Designing a minibinder for a ModE-family regulator

This site poses a problem of mixed chemistry: positively charged lysine and arginine lie among aromatic rings, methionines and exposed backbone. A binder has to cover the nonpolar surface without stranding polar groups away from water. The target is a putative ModE-family transcriptional regulator from Desulfovibrionaceae, possibly just one domain of it.

Target sequence: MDQLAPRMRVKIWLEEDENMIFGPGCAMLLREIERCGSLAGAVKGLKMSYRAAWGHIKKVEDNLGVNLVEKQGGNKSGYSLSEQGQTLLEAYEAWYTAVEETSLKLAQQYFPWPVKR

Starting 78-residue minibinder: DEEYLKELIKEQLKFYAEQKEKIDDDDMGEEDREVIEEDDATYEKVKKYFKENGLSDVEKNPDIQKFLRFFYFFYYFN

This is the structural model for those sequences.
């Protein structure tokens, strides 16, 4: 019996001309924005720099030509996840889930260890 | 080790300064500006500390530890 029970990890992203477009950092940030309802809440929860998060989001938006976040009006005038942001986040998460499940099955087929998540 | 952290802090200070030039605080909401002001204060403390002290006890300085956390998701997760 093998003593190893290794854990599989995958990291996937989209890029164009060697520029990162959408990856796990962006997805994590957008998911937290959705959970908190605002970019300010998200960066506090993730303990990130607001400016770094903003800059990353704006770079991705510029590369894609769509808004991932949108400014809220009224008393709560921060940034929240746009409809396009939600759609792309869900697409990335579905893609990640499918890749992870398939990759796990392949790792269990090709390696002699009980590979786990 | 200590040299790696010093170079990382230098790069993060430069990157943070570049980001400050890109964001117009007037476009942000009140909660956003409050977070930005707190982050900027941390940046200024780290910048001053690094200029005056160099390498001493960076792992134990809470302002440096907070500042290093600002960017760690982008180094690990893209």
């Amino acid at each position: 019996m093998d003593q190893l029970a290794p854990r599989m990890r995958v990291k996937i992203w989209l890029e164009e001309d060697e520029n990162m477009i959408f990856g796990p950092g962006c997805a994590m940030l957008l998911r937290e924005i959705e959970r908190c309802g605002s970019l300010a809440g998200a960066v506090k929860g993730l303990k990130m720099s607001y400016r770094a998060a903003w800059g990353h989001i704006k770079k991705v938006e510029d590369n894609l030509g769509v808004n991932l976040v949108e400014k809220q009006g009224g008393n709560k005038s921060g940034y929240s996840l746009s409809e396009q942001g939600q759609t792309l986040l869900e697409a990335y998460e579905a893609w990640y889930t499918a890749v992870e499940e398939t990759s796990l099955k392949l790792a269990q087929q090709y390696f002699p260890w009980p590979v786990k998540r | 080790d200590e040299e790696y952290l010093k170079e990382l802090i230098k790069e993060q200070l430069k990157f943070y300064a570049e980001q400050k030039e890109k964001i117009d605080d007037d476009d942000m909401g009140e909660e956003d500006r409050e977070v930005i002001e707190e982050d900027d204060a941390t940046y200024e403390k780290v910048k001053k500390y690094f200029k005056e002290n160099g390498l001493s006890d960076v792992e134990k300085n809470p302002d440096i530890q907070k500042f290093l956390r600002f960017f760690y998701f982008f180094y690990y997760f893209n």

Every structure and binding effect described here is a computed prediction, not a measurement.

1. Q: Predict the consequence of Val35Ile and Phe77Tyr for target engagement.
A: Probably no change in engagement. In the binder's second helix, Ile35 keeps target Ala40 and Lys44 and trades target Tyr50 for Val43. In the third helix, Tyr77 still rests against target Met28 but loses a backbone hydrogen bond to target Gly25. The starting sequence remains the best design so far.

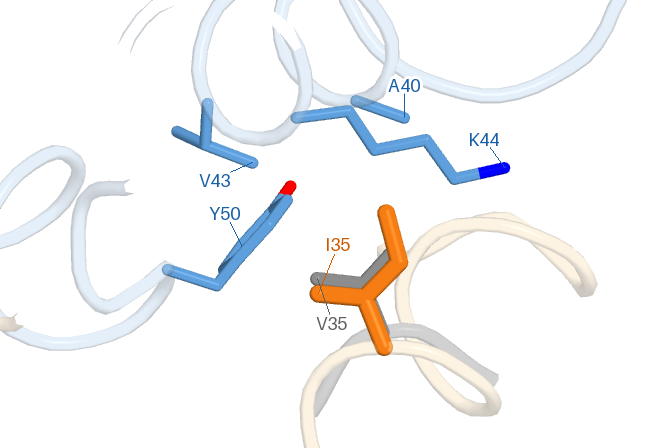
Val35Ile, with the old side chain gray, the new one orange, and target Ala40, Val43, Lys44 and Tyr50 blue. Each close-up shows one of several predicted models, with close polar atoms joined by dashes; the text goes by what most predictions agree on, which may be fewer bonds.

2. Q: Does the Ile23Gln, Val35Ile and Phe77Tyr variant outperform the best design so far at binding?
A: Yes, it is predicted to outperform. Only Ile23Gln, in the loop after the first helix, separates it from variant 1. Isoleucine merely lies against target Arg51 and Trp54, whereas glutamine keeps the tryptophan contact and hydrogen-bonds to the arginine, which plausibly explains the gain. All three mutations are carried forward.

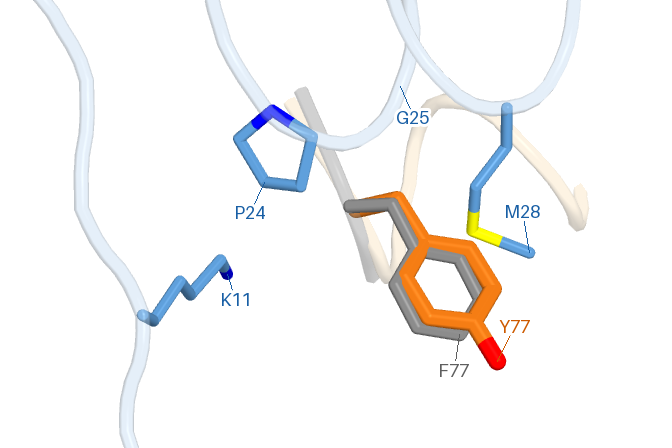
Phe77Tyr beside target Lys11, Pro24, Gly25 and Met28.

3. Q: Would the binder bind better or worse after Met28Leu and Asp39Glu?
A: Better, by prediction. In the second helix, Asp39 hydrogen-bonds to the backbone of target Tyr50, while the longer Glu39 also bonds to target Ser49 and the backbone of target Arg51. Binder loop residue 28 shifts from target Tyr50 to Tyr79. The extra reach may help, but neither mutation is tested alone. Both are kept.

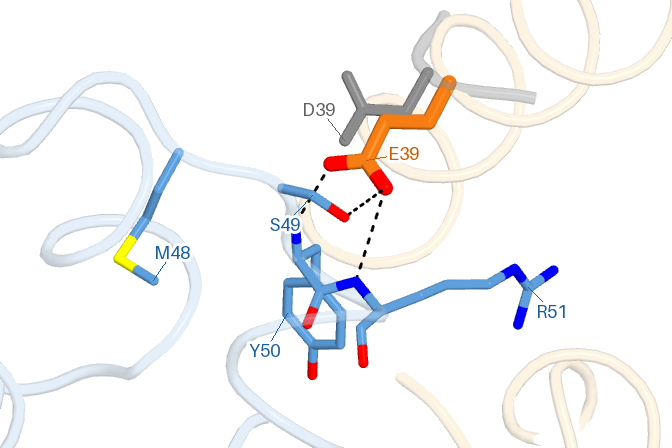
Asp39Glu beside target Ser49, Tyr50 and Arg51.

4. Q: Predict the consequence of Glu39Asn, Phe73Ser and Phe74Leu for target engagement.
A: Probably no change. Asn39 keeps only the hydrogen bond to the backbone of target Tyr50. In the third helix, Ser73 gives up target Gly25 and Leu46, and Leu74 gives up target Ala52 and Ala53. These thinner contacts do not explain the tie, and the variant is set aside.

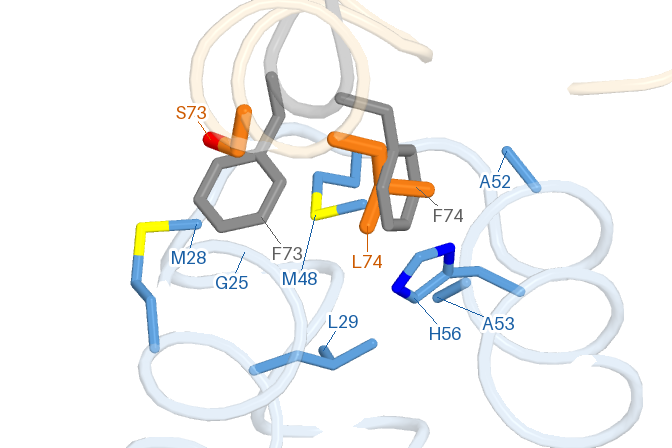
Phe74Leu and Phe73Ser near target Met28, Met48, Ala52 and His56.

5. Q: Does the Gln23Ile and Glu39Asp variant outperform the best design so far?
A: No, it is predicted to underperform by a wide margin. These reversions remove the hydrogen bond from binder position 23 to target Arg51, and those from position 39 to target Ser49 and the Arg51 backbone. Losing both sets of polar contacts is a likely cause. Gln23 and Glu39 stay.

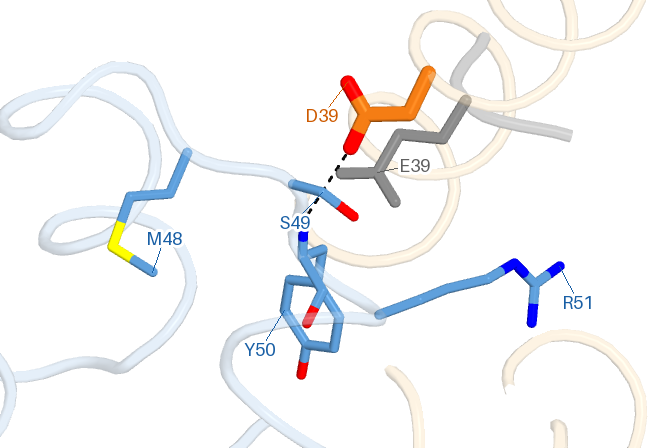
Glu39Asp beside target Ser49, Tyr50 and Arg51.

6. Q: Would the binder bind better or worse after Leu8Tyr and Phe74Met?
A: Better, as modelled. Flexible Met74 keeps target Met48 and His56 and exchanges target Ala52 and Ala53 for Gly25. Position 8, in the first helix, has no lasting contact with the target before or after. The contacts leave the source of the gain unclear, and both mutations are carried forward.

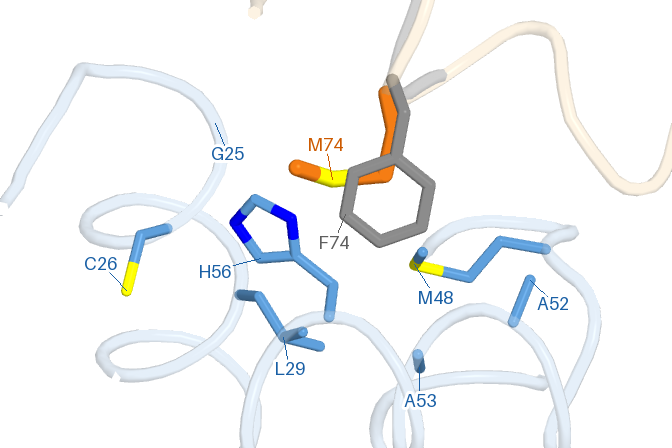
Phe74Met among target Gly25, Met48, Ala52, Ala53 and His56.

7. Q: Predict the consequence of Glu39Arg, Asp40Arg and Tyr77His for target engagement.
A: Probably much weaker engagement, and the binder can no longer be placed reliably. Beforehand, Glu39 bonds to the target backbone, Asp40 forms a salt bridge with target Arg51, and Tyr77 touches target Met28. Two positive charges beside the target's arginine plausibly repel it, though His77 may share the blame. Nothing is kept.

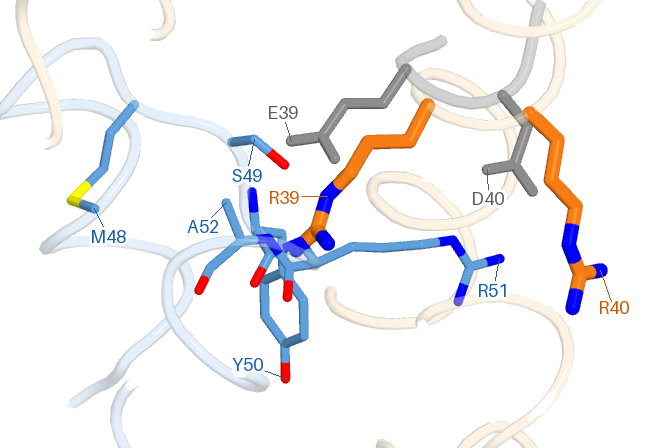
Glu39Arg and Asp40Arg laid onto the earlier design's pose, near target Ser49, Tyr50 and Arg51.

8. Q: Does the Asp27Ala, Phe70Ile and Met74Gln variant outperform the best design so far?
A: No, it is expected to underperform. In the binder's loop, Ala27 loses the salt bridge to target Lys71 and hydrogen bonds to target Lys71, Lys76 and Ser77. Polar Gln74 drops the contacts of methionine, while third-helix Ile70 preserves the backbone bond to target Ser49. Positions 27 and 74 therefore seem the likelier causes, and the variant is discarded.

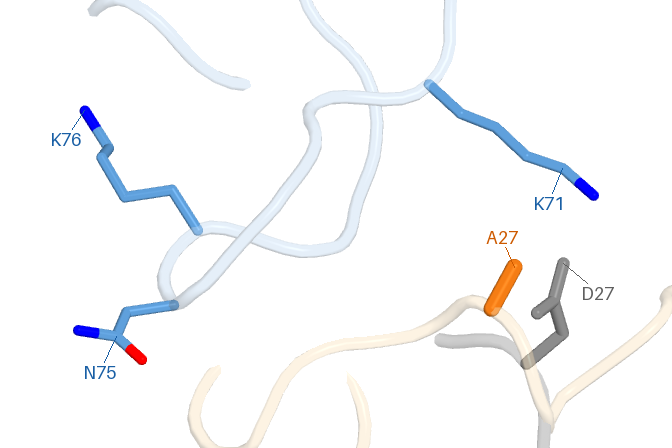
Asp27Ala near target Lys71, Asn75 and Lys76.

9. Q: Would the binder bind better or worse after Lys20Met and Met74Phe?
A: Neither, it is predicted to be similar. Binder position 20, in the first helix, leans on target Arg51 with either side chain, and Phe74 regains target Ala52 and Ala53 at the cost of Gly25. This cautions against crediting Met74 alone for variant 6. The binder keeps Lys20 and Met74.

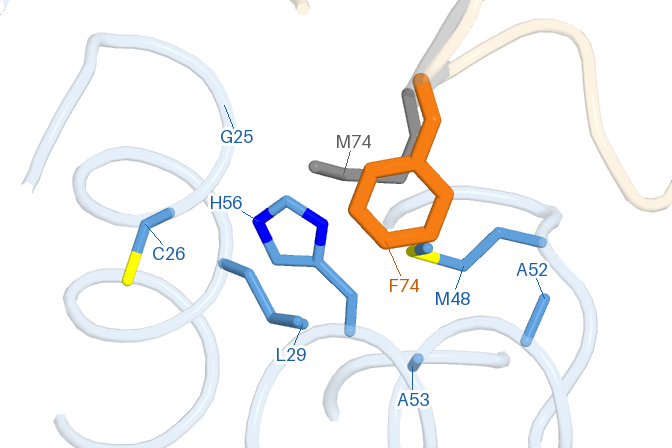
Met74Phe among target Gly25, Met48, Ala52, Ala53 and His56.

10. Q: Predict the consequence of Gln23Glu, Ile35Leu and Glu39Ile for target engagement.
A: Probably much weaker engagement, with no dependable model of the complex. Isoleucine cannot make the side-chain hydrogen bonds of Glu39, which may be the problem. However, Glu23 also adds a charge, and Leu35 reshapes a side chain that meets target Ala40 and Lys44. None is adopted.

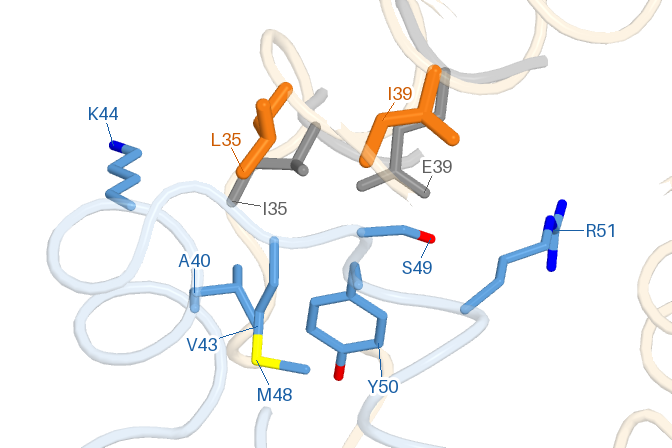
Glu39Ile and Ile35Leu laid onto the earlier design's pose, near target Ala40, Lys44, Ser49 and Tyr50.

11. Q: Does the Glu39Ser, Asp40Glu and Phe73Val variant outperform the best design so far?
A: No, its predicted binding is far worse. Short Ser39 touches target Ser49 but makes none of the glutamate's hydrogen bonds, and Val73 loses target Gly25 and Leu46. Glu40 retains the salt bridge to target Arg51, while binder Glu31 loses its bridge to target Lys44. Since variant 4 tolerates a small residue at 73, position 39 is the stronger suspect. The variant is dropped.

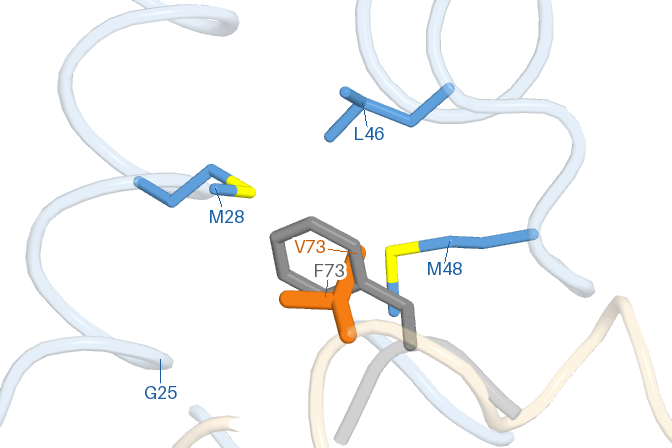
Phe73Val near target Gly25, Met28, Leu46 and Met48.

12. Q: Would the binder bind better or worse after Ile36Leu and Glu39Asp?
A: Worse, according to the prediction. In the second helix, Leu36 sits against target Tyr50 and Arg51 as isoleucine does. Asp39 keeps the charge but bonds only to the backbone of target Tyr50, suggesting that charge alone is not enough. Neither mutation is kept.

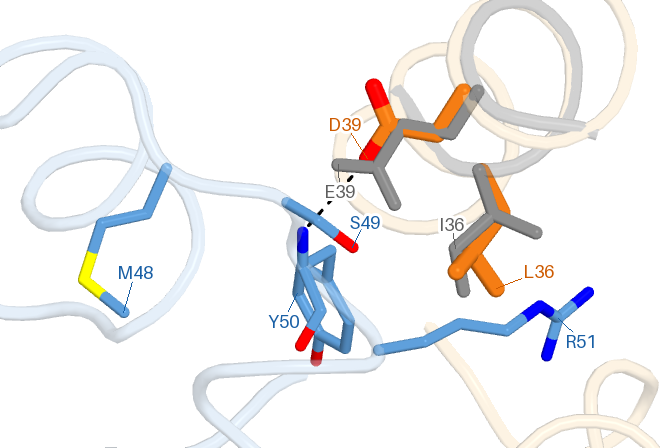
Glu39Asp and Ile36Leu beside target Ser49, Tyr50 and Arg51.

13. Q: Predict the consequence of Glu7Ser, Leu28Met and Glu39Asp for target engagement.
A: Probably weaker engagement. First-helix position 7 makes no sustained target contact either way, and binder residue 28 moves from target Tyr79 back to Tyr50. Asp39 again loses bonds to target Ser49 and Arg51, a possible cause shared with variants 5 and 12. The best design so far stands.

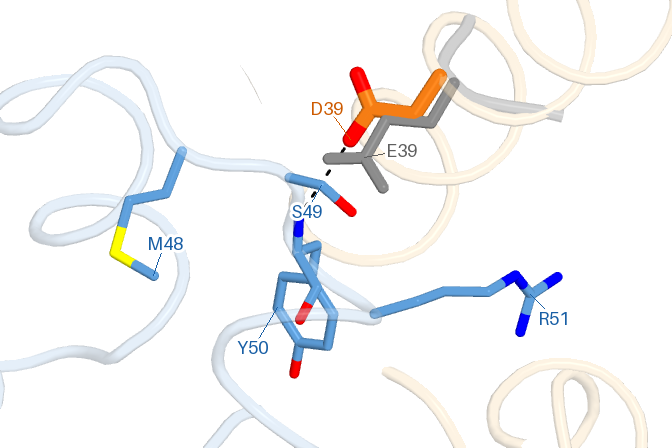
Glu39Asp with target Met48, Ser49, Tyr50 and Arg51.

14. Q: Does the Phe70Glu and Tyr77Leu variant outperform the best design so far?
A: No, it is computed to underperform. Glu70 loses the backbone hydrogen bond to target Ser49 that both phenylalanine and isoleucine support, and brings a charge against nonpolar target Met48. Leu77 touches target Gly25 instead of target Met28. Either change could be responsible, and neither is retained.

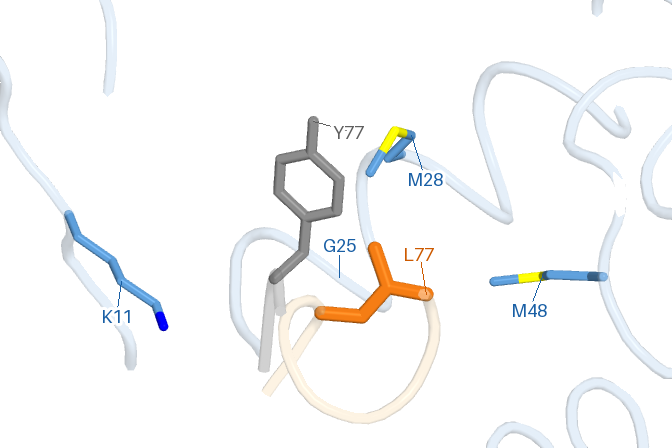
Tyr77Leu near target Lys11, Gly25, Met28 and Met48.

15. Q: Would the binder bind better or worse after Asp32Asn and Asn78Asp?
A: Far worse, by prediction. Second-helix Asn32 keeps the hydrogen bond to target Tyr50, and the binder's last residue goes from grazing the target to bonding with its Gly25 and His56. These contacts do not explain the drop. Moving a negative charge may matter, as may the loss of first-helix contacts with target Arg51, Trp54 and Gly55. The variant is set aside.

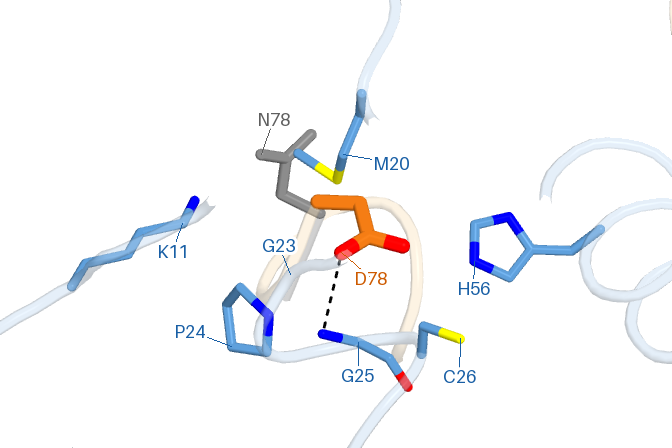
Asn78Asp near target Lys11, Pro24, Gly25 and His56.

16. Q: Predict the consequence of Glu31Asp and Asp32Thr for target engagement.
A: Probably weaker engagement. In the second helix, the shorter Asp31 loses target Ala40 and the salt bridge to target Lys44. Thr32 still touches target Tyr50 but no longer hydrogen-bonds to it. Both losses may contribute, and neither mutation is kept.

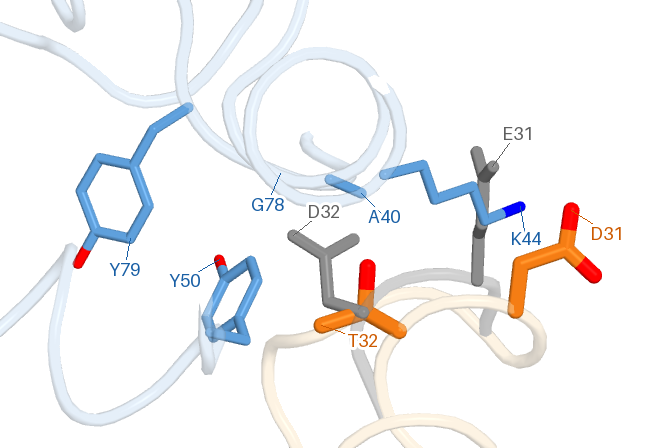
Asp32Thr and Glu31Asp near target Ala40, Lys44, Tyr50 and Tyr79.

The best design overall is variant 6, which is predicted to bind far better than the start and has a confidently modelled interface. It carries Leu8Tyr, Ile23Gln, Met28Leu, Val35Ile, Asp39Glu, Phe74Met and Phe77Tyr.

Final sequence: DEEYLKEYIKEQLKFYAEQKEKQDDDDLGEEDREIIEEEDATYEKVKKYFKENGLSDVEKNPDIQKFLRFFYFMYYYN

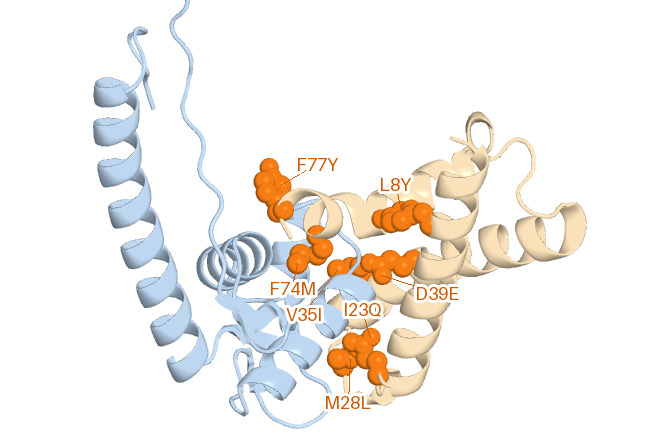
The final complex, with the target pale blue, the binder pale orange and side chains that differ from the start as orange spheres.

The predictions favor a binder that surrounds target Ser49, Tyr50 and Arg51 with polar partners: glutamine at 23, glutamate at 39, and acids at 25, 32 and 40. Binder Asp27 and Glu31 extend this pattern to target Lys71 and Lys44. Nonpolar or aromatic side chains at binder positions 28, 35, 36, 70, 73, 74 and 77 supply the packing, with some latitude at 73 and 74.

The predictions disfavor arginines at binder positions 39 and 40, and aspartate, serine or isoleucine at 39, although asparagine is tolerated there in one combination. They also disfavor variants that trim the acids at 27 or 31, put glutamate at 70, or move a negative charge from 32 to 78. Because these mutations all come in company, each rule for a single position remains an inference.